The target is a MobC family plasmid mobilization relaxosome protein from Pseudomonadota.

Target sequence: MRTKKTKYLKLRVSDQEYDSVHEKAVLAGCTVSEYVRSSLKRTRTWTLSDQEIVKAYIREIARIGNNLNQTARWVNTYKSRADAAQVISHLISIERLLQQLLLQQTSKKAARC

Starting minibinder: SRKENLKKMYELILKLIEVIAKMISILEEMLEEVSEDDEEEKEKIKKNLKNLKEDYESSKKFAEKLKKKIEQ

Co-folded model of the target and the binder:
Amino acid sequence: MRTKKTKYLKLRVSDQEYDSVHEKAVLAGCTVSEYVRSSLKRTRTWTLSDQEIVKAYIREIARIGNNLNQTARWVNTYKSRADAAQVISHLISIERLLQQLLLQQTSKKAARC
Amino acid sequence: SRKENLKKMYELILKLIEVIAKMISILEEMLEEVSEDDEEEKEKIKKNLKNLKEDYESSKKFAEKLKKKIEQ
Repeated sequence: MRTKKTKYLKLRVSDQEYDSVHEKAVLAGCTVSEYVRSSLKRTRTWTLSDQEIVKAYIREIARIGNNLNQTARWVNTYKSRADAAQVISHLISIERLLQQLLLQQTSKKAARC
Repeated sequence: SRKENLKKMYELILKLIEVIAKMISILEEMLEEVSEDDEEEKEKIKKNLKNLKEDYESSKKFAEKLKKKIEQ
């Protein structure tokens, strides 16, 4: 489905804001307009508040998962507690789901803009 | 959808909380079993317990915030 672009959005930005968006558009291999348009699509899918909450959870889950993994491996390997092996198994499952959610947050399937 | 993604995150955090609680229980048993003379081992277990309990509380706070978002 192709739509004609018949409207303009006008806003003033600081020099730093412009440089940041321009640099990101170059890295993405697209125009500033294409980069902004893509960013608006992501914003419309999730509210800004929802996106920040999800990002915070991903960071927190990853930190906690690393700490749990280190502790569980210490207990399972060096203290010979077999019940810690079940914790490791659950952590593997959690980490897989976290990676799937992270991919949804940080990358699109398609090529750069 | 965004609600489905939030629900998946909520289920994930609930599972993580359960796993943290299991690890806390394991370490509490270890602390009861450790030799009274092995202060180095006791301190290592206590440090890990402190960290796990902090992570448990932090995870519960995140779960509460996420549940409120889902129900709005």

All structures and binding changes described here are computed predictions, not laboratory measurements.

## Step 1: D38E/F62M

Binder loop residue D38 has no stable target contact, while F62 in helix 2 rests against target Y57 and E60. What does D38E/F62M do?

Prediction: Binding is improved, and this design becomes the current lead. M62 keeps both partners and E38 gains none. Flexible methionine may fit better than a rigid ring, though neither mutation is tested alone.

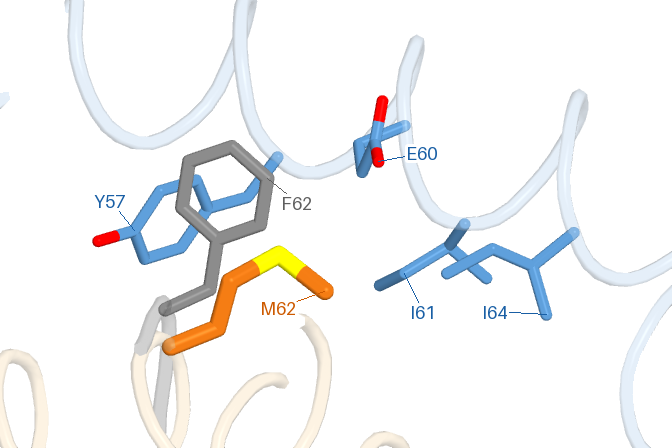
F62M beside target Y57, E60, I61 and I64, with the old side chain gray, the new one orange and target residues blue. Each close-up shows one of several predicted models, with close polar atoms joined by dashes; some don't hold up in repeat predictions, and the text doesn't count them.

## Step 2: M23F/S58K

In binder helix 1, M23 nestles among target L68, T71, A72, V75 and V87. In helix 2, S58 hydrogen-bonds to target E60. How does M23F/S58K fare?

Prediction: Affinity is lower. F23 loses V75, while K58 forms a salt bridge with E60 but approaches the target's positive R63. Ring shape or charge repulsion could be responsible.

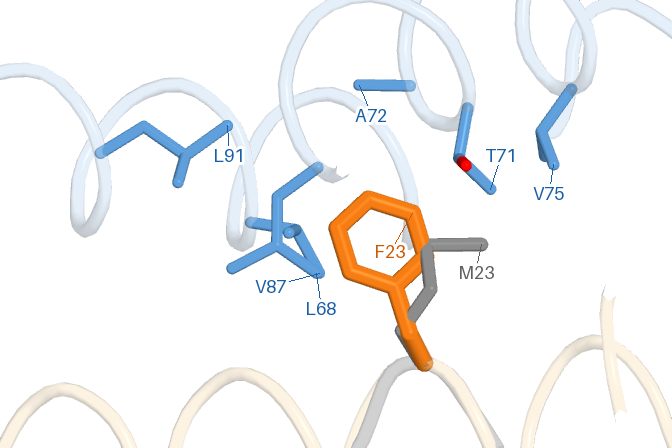
M23F among target L68, T71, A72, V75, V87 and L91.

## Step 3: K8L/M23F

The binder's K8, in helix 1, touches target L101, and M23 fills its largely nonpolar pocket. What follows from K8L/M23F?

Prediction: The modelled interface deteriorates. L8 adds target Q100, but F23 again misses V75. Two declines sharing M23F cast suspicion on the ring.

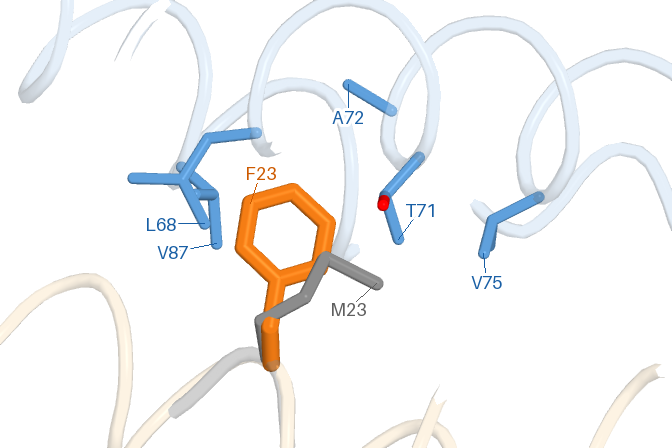
M23F with target L68, T71, A72, V75 and V87.

## Step 4: S1D/M23Y

S1, at the binder's tip, only grazes target K108, whereas M23 reaches from target L68 to V87. What is the effect of S1D/M23Y?

Prediction: Binding is reduced. D1 merely brushes target R42, and Y23 keeps V75 but loses L68. This pocket may suit a bendable chain better than either ring.

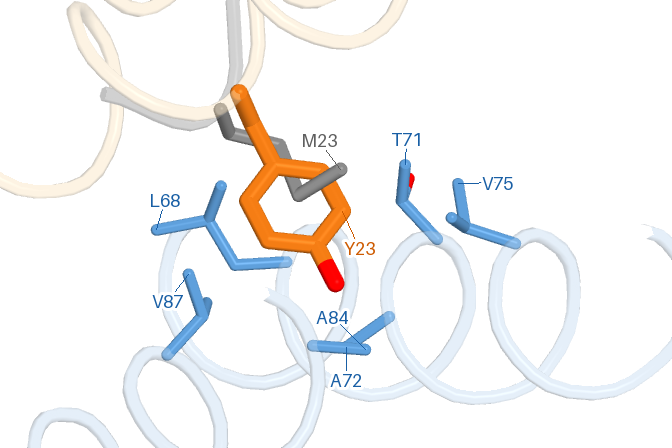
M23Y with target L68, T71, A72, V75, A84 and V87.

## Step 5: M9I/L52E

M9 in binder helix 1 contacts target V54, Y57, I58 and L101, and L52 in helix 2 meets target L68. Does M9I/L52E shift the balance?

Prediction: Binding is essentially unchanged, so the current lead stays. I9 gives up I58, while E52 keeps L68 and hydrogen-bonds to target T71. Both may be tolerated, or their effects may cancel.

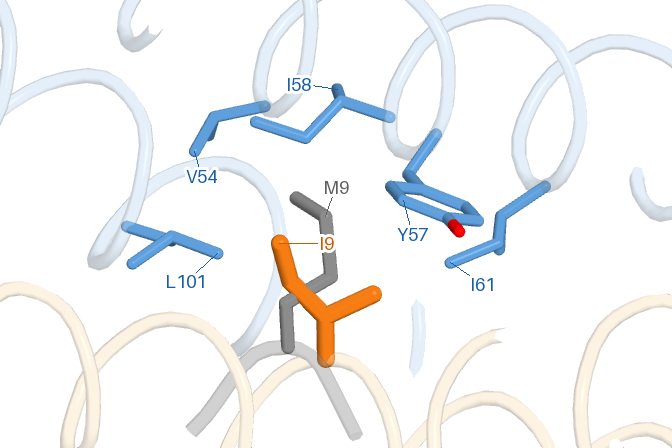
M9I near target V54, Y57, I58, I61 and L101.

## Step 6: M23K/I45K

Binder M23 lies against target L68, V75 and their neighbours, while I45 in helix 2 skims target W74. What happens with M23K/I45K?

Prediction: Affinity is much lower. K23 touches only L68 and W74, and K45 has no lasting contact. Burying a charge is costly, which probably keeps lysine out of methionine's pocket.

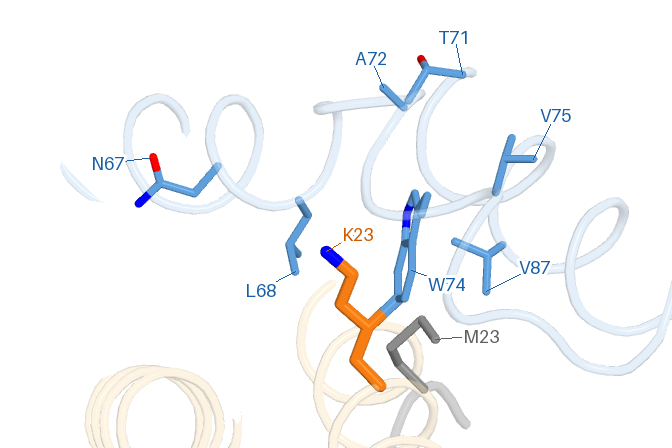
M23K with target N67, L68, T71, A72, W74, V75 and V87.

## Step 7: N5I/N51D

N5 in binder helix 1 lightly touches target L101, Q104 and K108, and N51 in helix 2 grazes target N67. Where does N5I/N51D lead?

Prediction: The modelled interface improves, and both mutations join the current lead. I5 packs against Q104 and K108, while D51 has no steady partner. Isoleucine's nonpolar bulk against those long side chains is the likelier contributor.

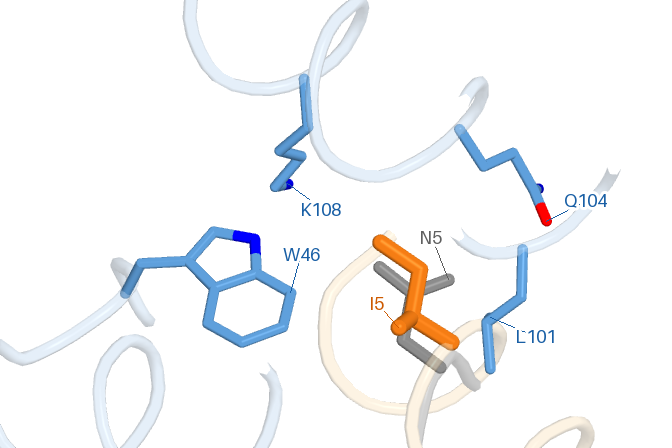
N5I beside target W46, L101, Q104 and K108.

## Step 8: M23F/I26K

One helical turn beyond M23 and its pocket, binder I26 leans on target R81 and D83. What does M23F/I26K bring?

Prediction: Binding is sharply reduced. F23 loses target V75. K26 pairs with D83 and touches target K79, but binder E29 loses its salt bridge to R81. The lysine may disturb this charged patch, compounding a poor ring fit.

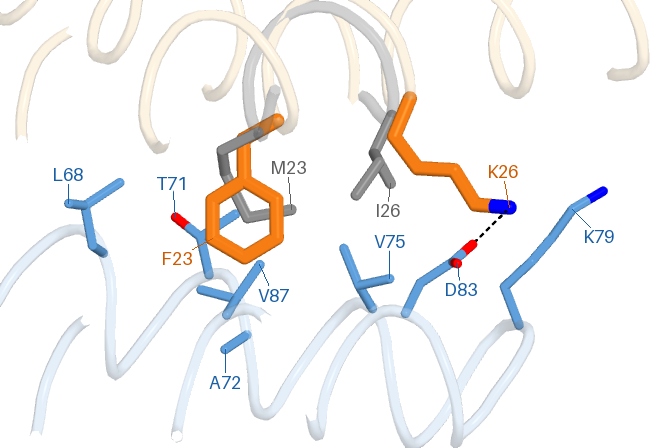
M23F and I26K with target L68, T71, A72, V75, K79, D83 and V87.

## Step 9: V19F/E29Q

In binder helix 1, V19 sits against target H90 and L91, and E29 pairs with target R81 close to the negative D83. How does V19F/E29Q compare?

Prediction: Affinity falls. F19 trades L91 for target I94, and Q29 holds R81 by only a hydrogen bond. Crowding at 19 or the lost charge pair could explain it.

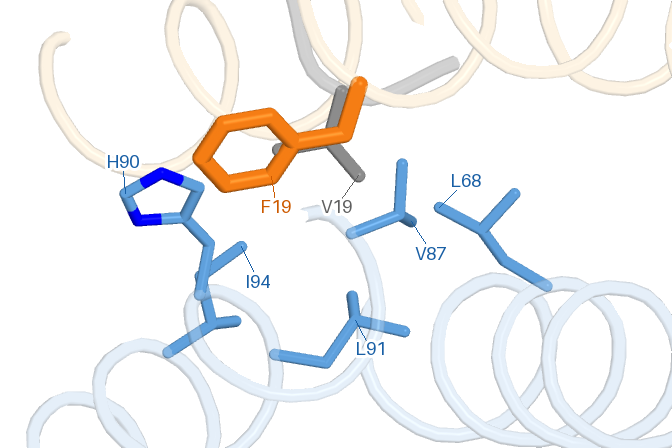
V19F among target L68, V87, H90, L91 and I94.

## Step 10: L12M/I26K

L12 in binder helix 1 meets the target's nonpolar I94, L97 and L98, while I26 borders target R81 and D83. What comes of L12M/I26K?

Prediction: The modelled interface deteriorates. M12 keeps its partners and adds target I61. K26 pairs with D83 but sits near the positive R81, whose bridge to binder E29 breaks again, making lysine the likelier cause.

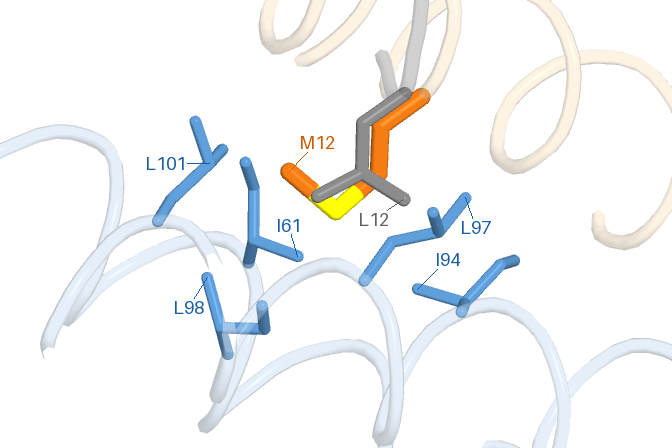
L12M with target I61, I94, L97, L98 and L101.

## Step 11: I5Q/E29L

Binder I5 rests on target Q104 and K108, and E29 forms a salt bridge with target R81. What does I5Q/E29L change?

Prediction: Binding is reduced. Q5 and L29 make only glancing contacts. Nonpolar packing and a charge pair disappear together, and both losses plausibly matter.

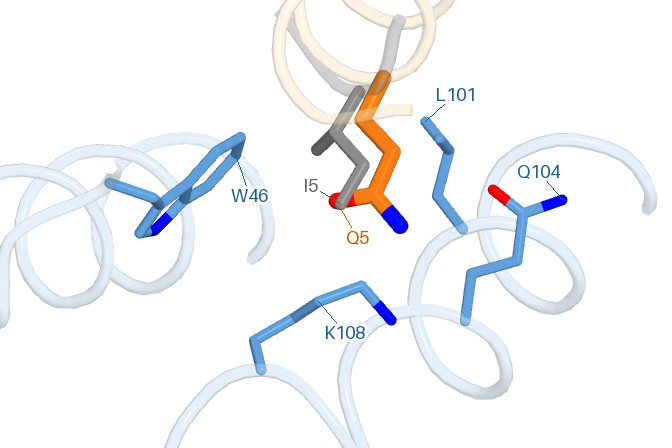
I5Q near target W46, L101, Q104 and K108.

## Step 12: S1N/I26Y

Binder S1 brushes target K108, and I26 touches target R81 and D83. How does the design respond to S1N/I26Y?

Prediction: Affinity is lower. N1 behaves like serine. Y26 hydrogen-bonds to the D83 backbone but leaves R81, and binder K22 and M23 lose target V87 and V75, respectively. The ring may be unsettling its neighbours.

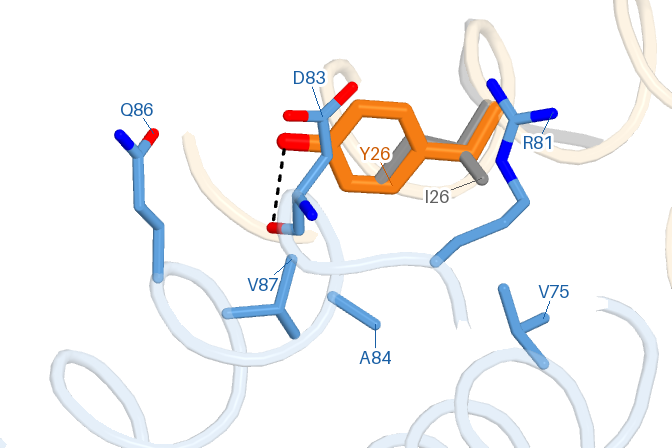
I26Y with target V75, R81, D83, A84, Q86 and V87.

## Step 13: M9A/E41T

Binder M9 spans target V54, Y57, I58 and L101, while E41 in helix 2 touches target Y78. What results from M9A/E41T?

Prediction: Binding is improved, and the current lead takes both mutations. A9 only skims L101, but T41 contacts both W74 and Y78 on the target, and binder V34 now reaches Y78. A shorter, uncharged residue may suit these rings, or alanine may let the helix settle; the contributions cannot be separated.

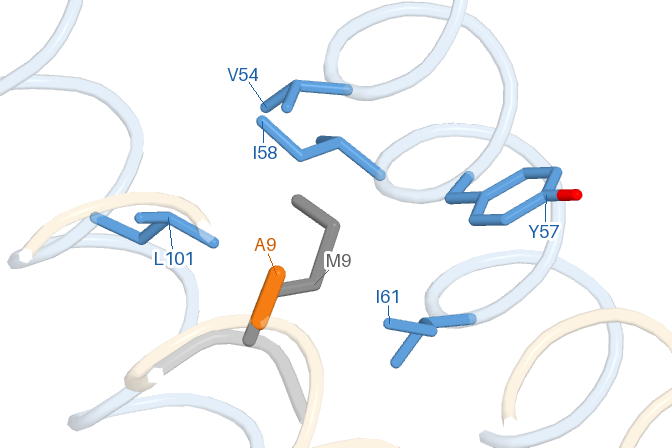
M9A with target V54, Y57, I58, I61 and L101.

## Step 14: K22L/M23F

K22 in binder helix 1 touches target D83 and V87 and hydrogen-bonds to Q86, next to M23 in its pocket. What does K22L/M23F do?

Prediction: The modelled interface deteriorates markedly. L22 retains only V87. F23 keeps all of methionine's partners, so its contacts alone do not explain the drop, although binder L27 and V34 lose target T71 and Y78.

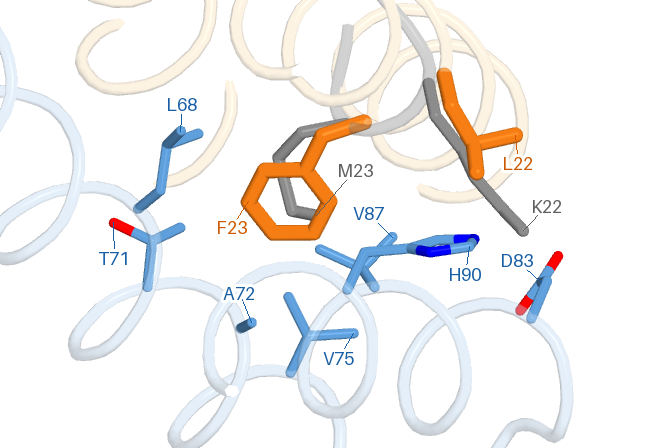
K22L and M23F with target L68, T71, A72, V75, D83, V87 and H90.

## Step 15: V19T/M23F

Binder V19 contacts target H90 and L91, one turn from M23 and its pocket. What is the outcome of V19T/M23F?

Prediction: Affinity is far lower. T19 loses H90 and brings a polar group beside L91. F23 retains the pocket contacts, but binder K22 and L27 lose partners, hinting that the ring displaces the helix.

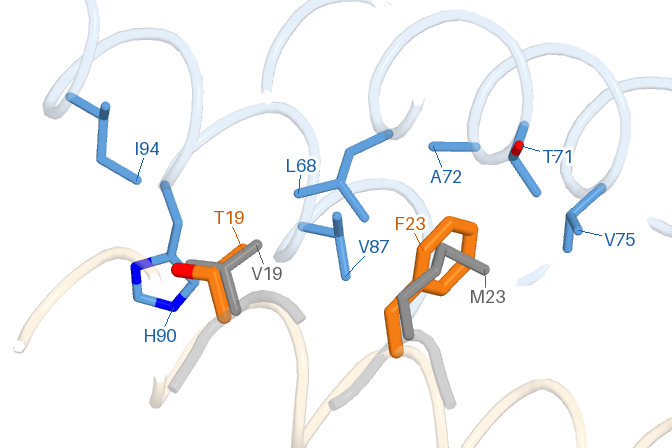
V19T and M23F with target L68, T71, A72, V75, V87, H90 and I94.

## Step 16: K22L/M30I

Binder K22 engages target D83, Q86 and V87, while M30, late in helix 1, rests on target W74, V75 and Y78. Does K22L/M30I make a difference?

Prediction: Binding is about the same, and the current lead is kept. L22 just grazes target H90, while I30 preserves its partners and adds target K79. K22 therefore looks dispensable, pointing toward M23F as the main problem in step 14.

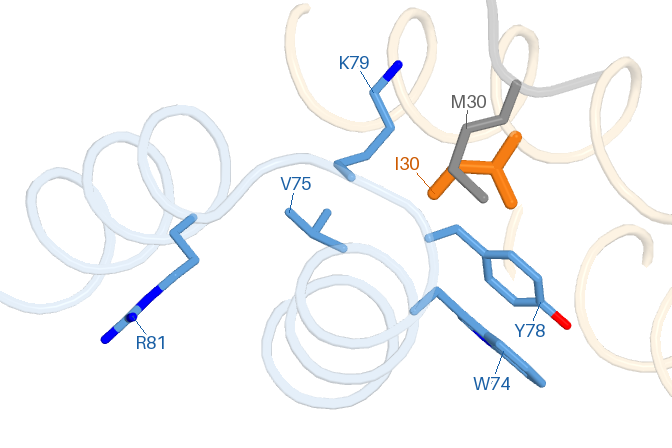
M30I beside target W74, V75, Y78, K79 and R81.

## Step 17: R2Q/M30W

R2, at the start of binder helix 1, touches target T45 and pairs with D50. Binder M30 meets target W74, V75 and Y78. How does R2Q/M30W fare?

Prediction: Binding is greatly reduced. Q2 exchanges its partners for target W46. W30 keeps its own, but binder V34 and E38 both lose Y78. Tryptophan's bulk may push the loop away, and the lost salt bridge could contribute.

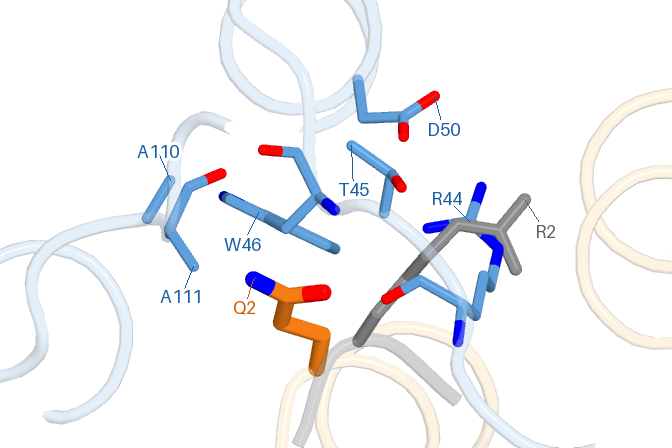
R2Q near target R44, T45, W46, D50, A110 and A111.

## Step 18: I26K/K69L

Binder I26 lies against target R81 and D83, while K69 in helix 2 pairs with target D50 and touches I53. What follows from I26K/K69L?

Prediction: Affinity drops steeply. K26 again pairs with D83 at the price of approaching R81, and L69 scarcely reaches D50. Repulsion at one end and a missing salt bridge at the other may add up.

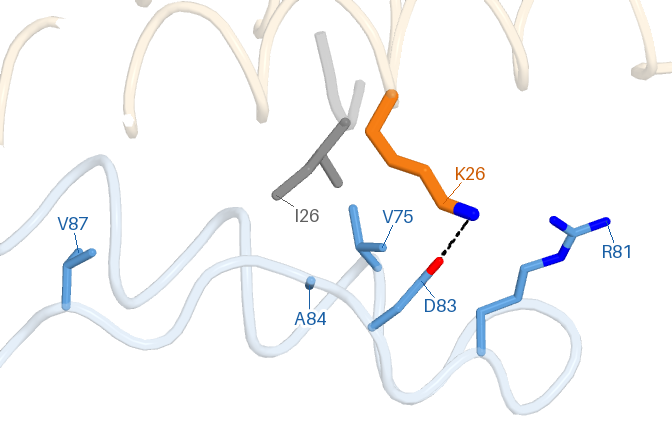
I26K with target V75, R81, D83, A84 and V87.

## Step 19: R2N/T41V

Binder R2 contacts target T45 and D50, and T41 sits against target W74 and Y78. What is the effect of R2N/T41V?

Prediction: The modelled interface is effectively unchanged, so the current lead stands. N2 moves to target W46, and V41 keeps both rings. Neither threonine's hydroxyl nor R2's salt bridge appears essential, making M30W the likelier cause in step 17.

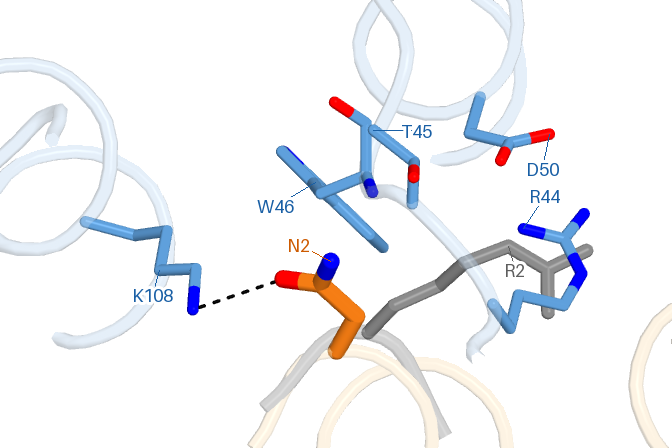
R2N near target R44, T45, W46, D50 and K108.

## What this target wants

The best design comes from step 13 and carries N5I/M9A/D38E/E41T/N51D/F62M. Its modelled interface is confident, and its predicted binding is much improved over the start.

Final minibinder: SRKEILKKAYELILKLIEVIAKMISILEEMLEEVSEDEEETKEKIKKNLKDLKEDYESSKKMAEKLKKKIEQ

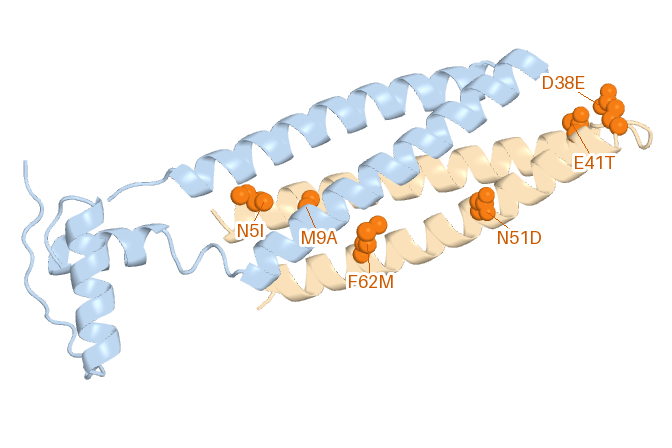
The whole final complex, with the target pale blue, the binder pale orange and side chains that differ from the start as orange spheres.

The predictions favor a nonpolar stripe along binder helix 1. L12, I13, L16, V19 and I20 cover target I61, I64, L68, L91, I94, L97 and L98, though several of these binder positions were never varied. Methionine is preferred at 23, between target L68, V75 and V87: every design with a ring or lysine there has lower predicted affinity, although each also carries a second mutation.

Around this core, they favor isoleucine at 5 against target Q104 and K108, and isoleucine at 26 beside R81 and D83. Target W74 and Y78 appear to suit methionine or isoleucine at binder position 30 and a small, uncharged residue at 41. The favored design also has methionine at 62 against target Y57 and only alanine at 9. Among the charged contacts, binder E29 with target R81 and binder K69 with target D50 look worth keeping, while R2 and K22 seem replaceable.

The predictions argue against large rings at binder positions 19, 23, 26 and 30, and against lysine at 23 or 26, even when the new side chain offers a salt bridge or hydrogen bond.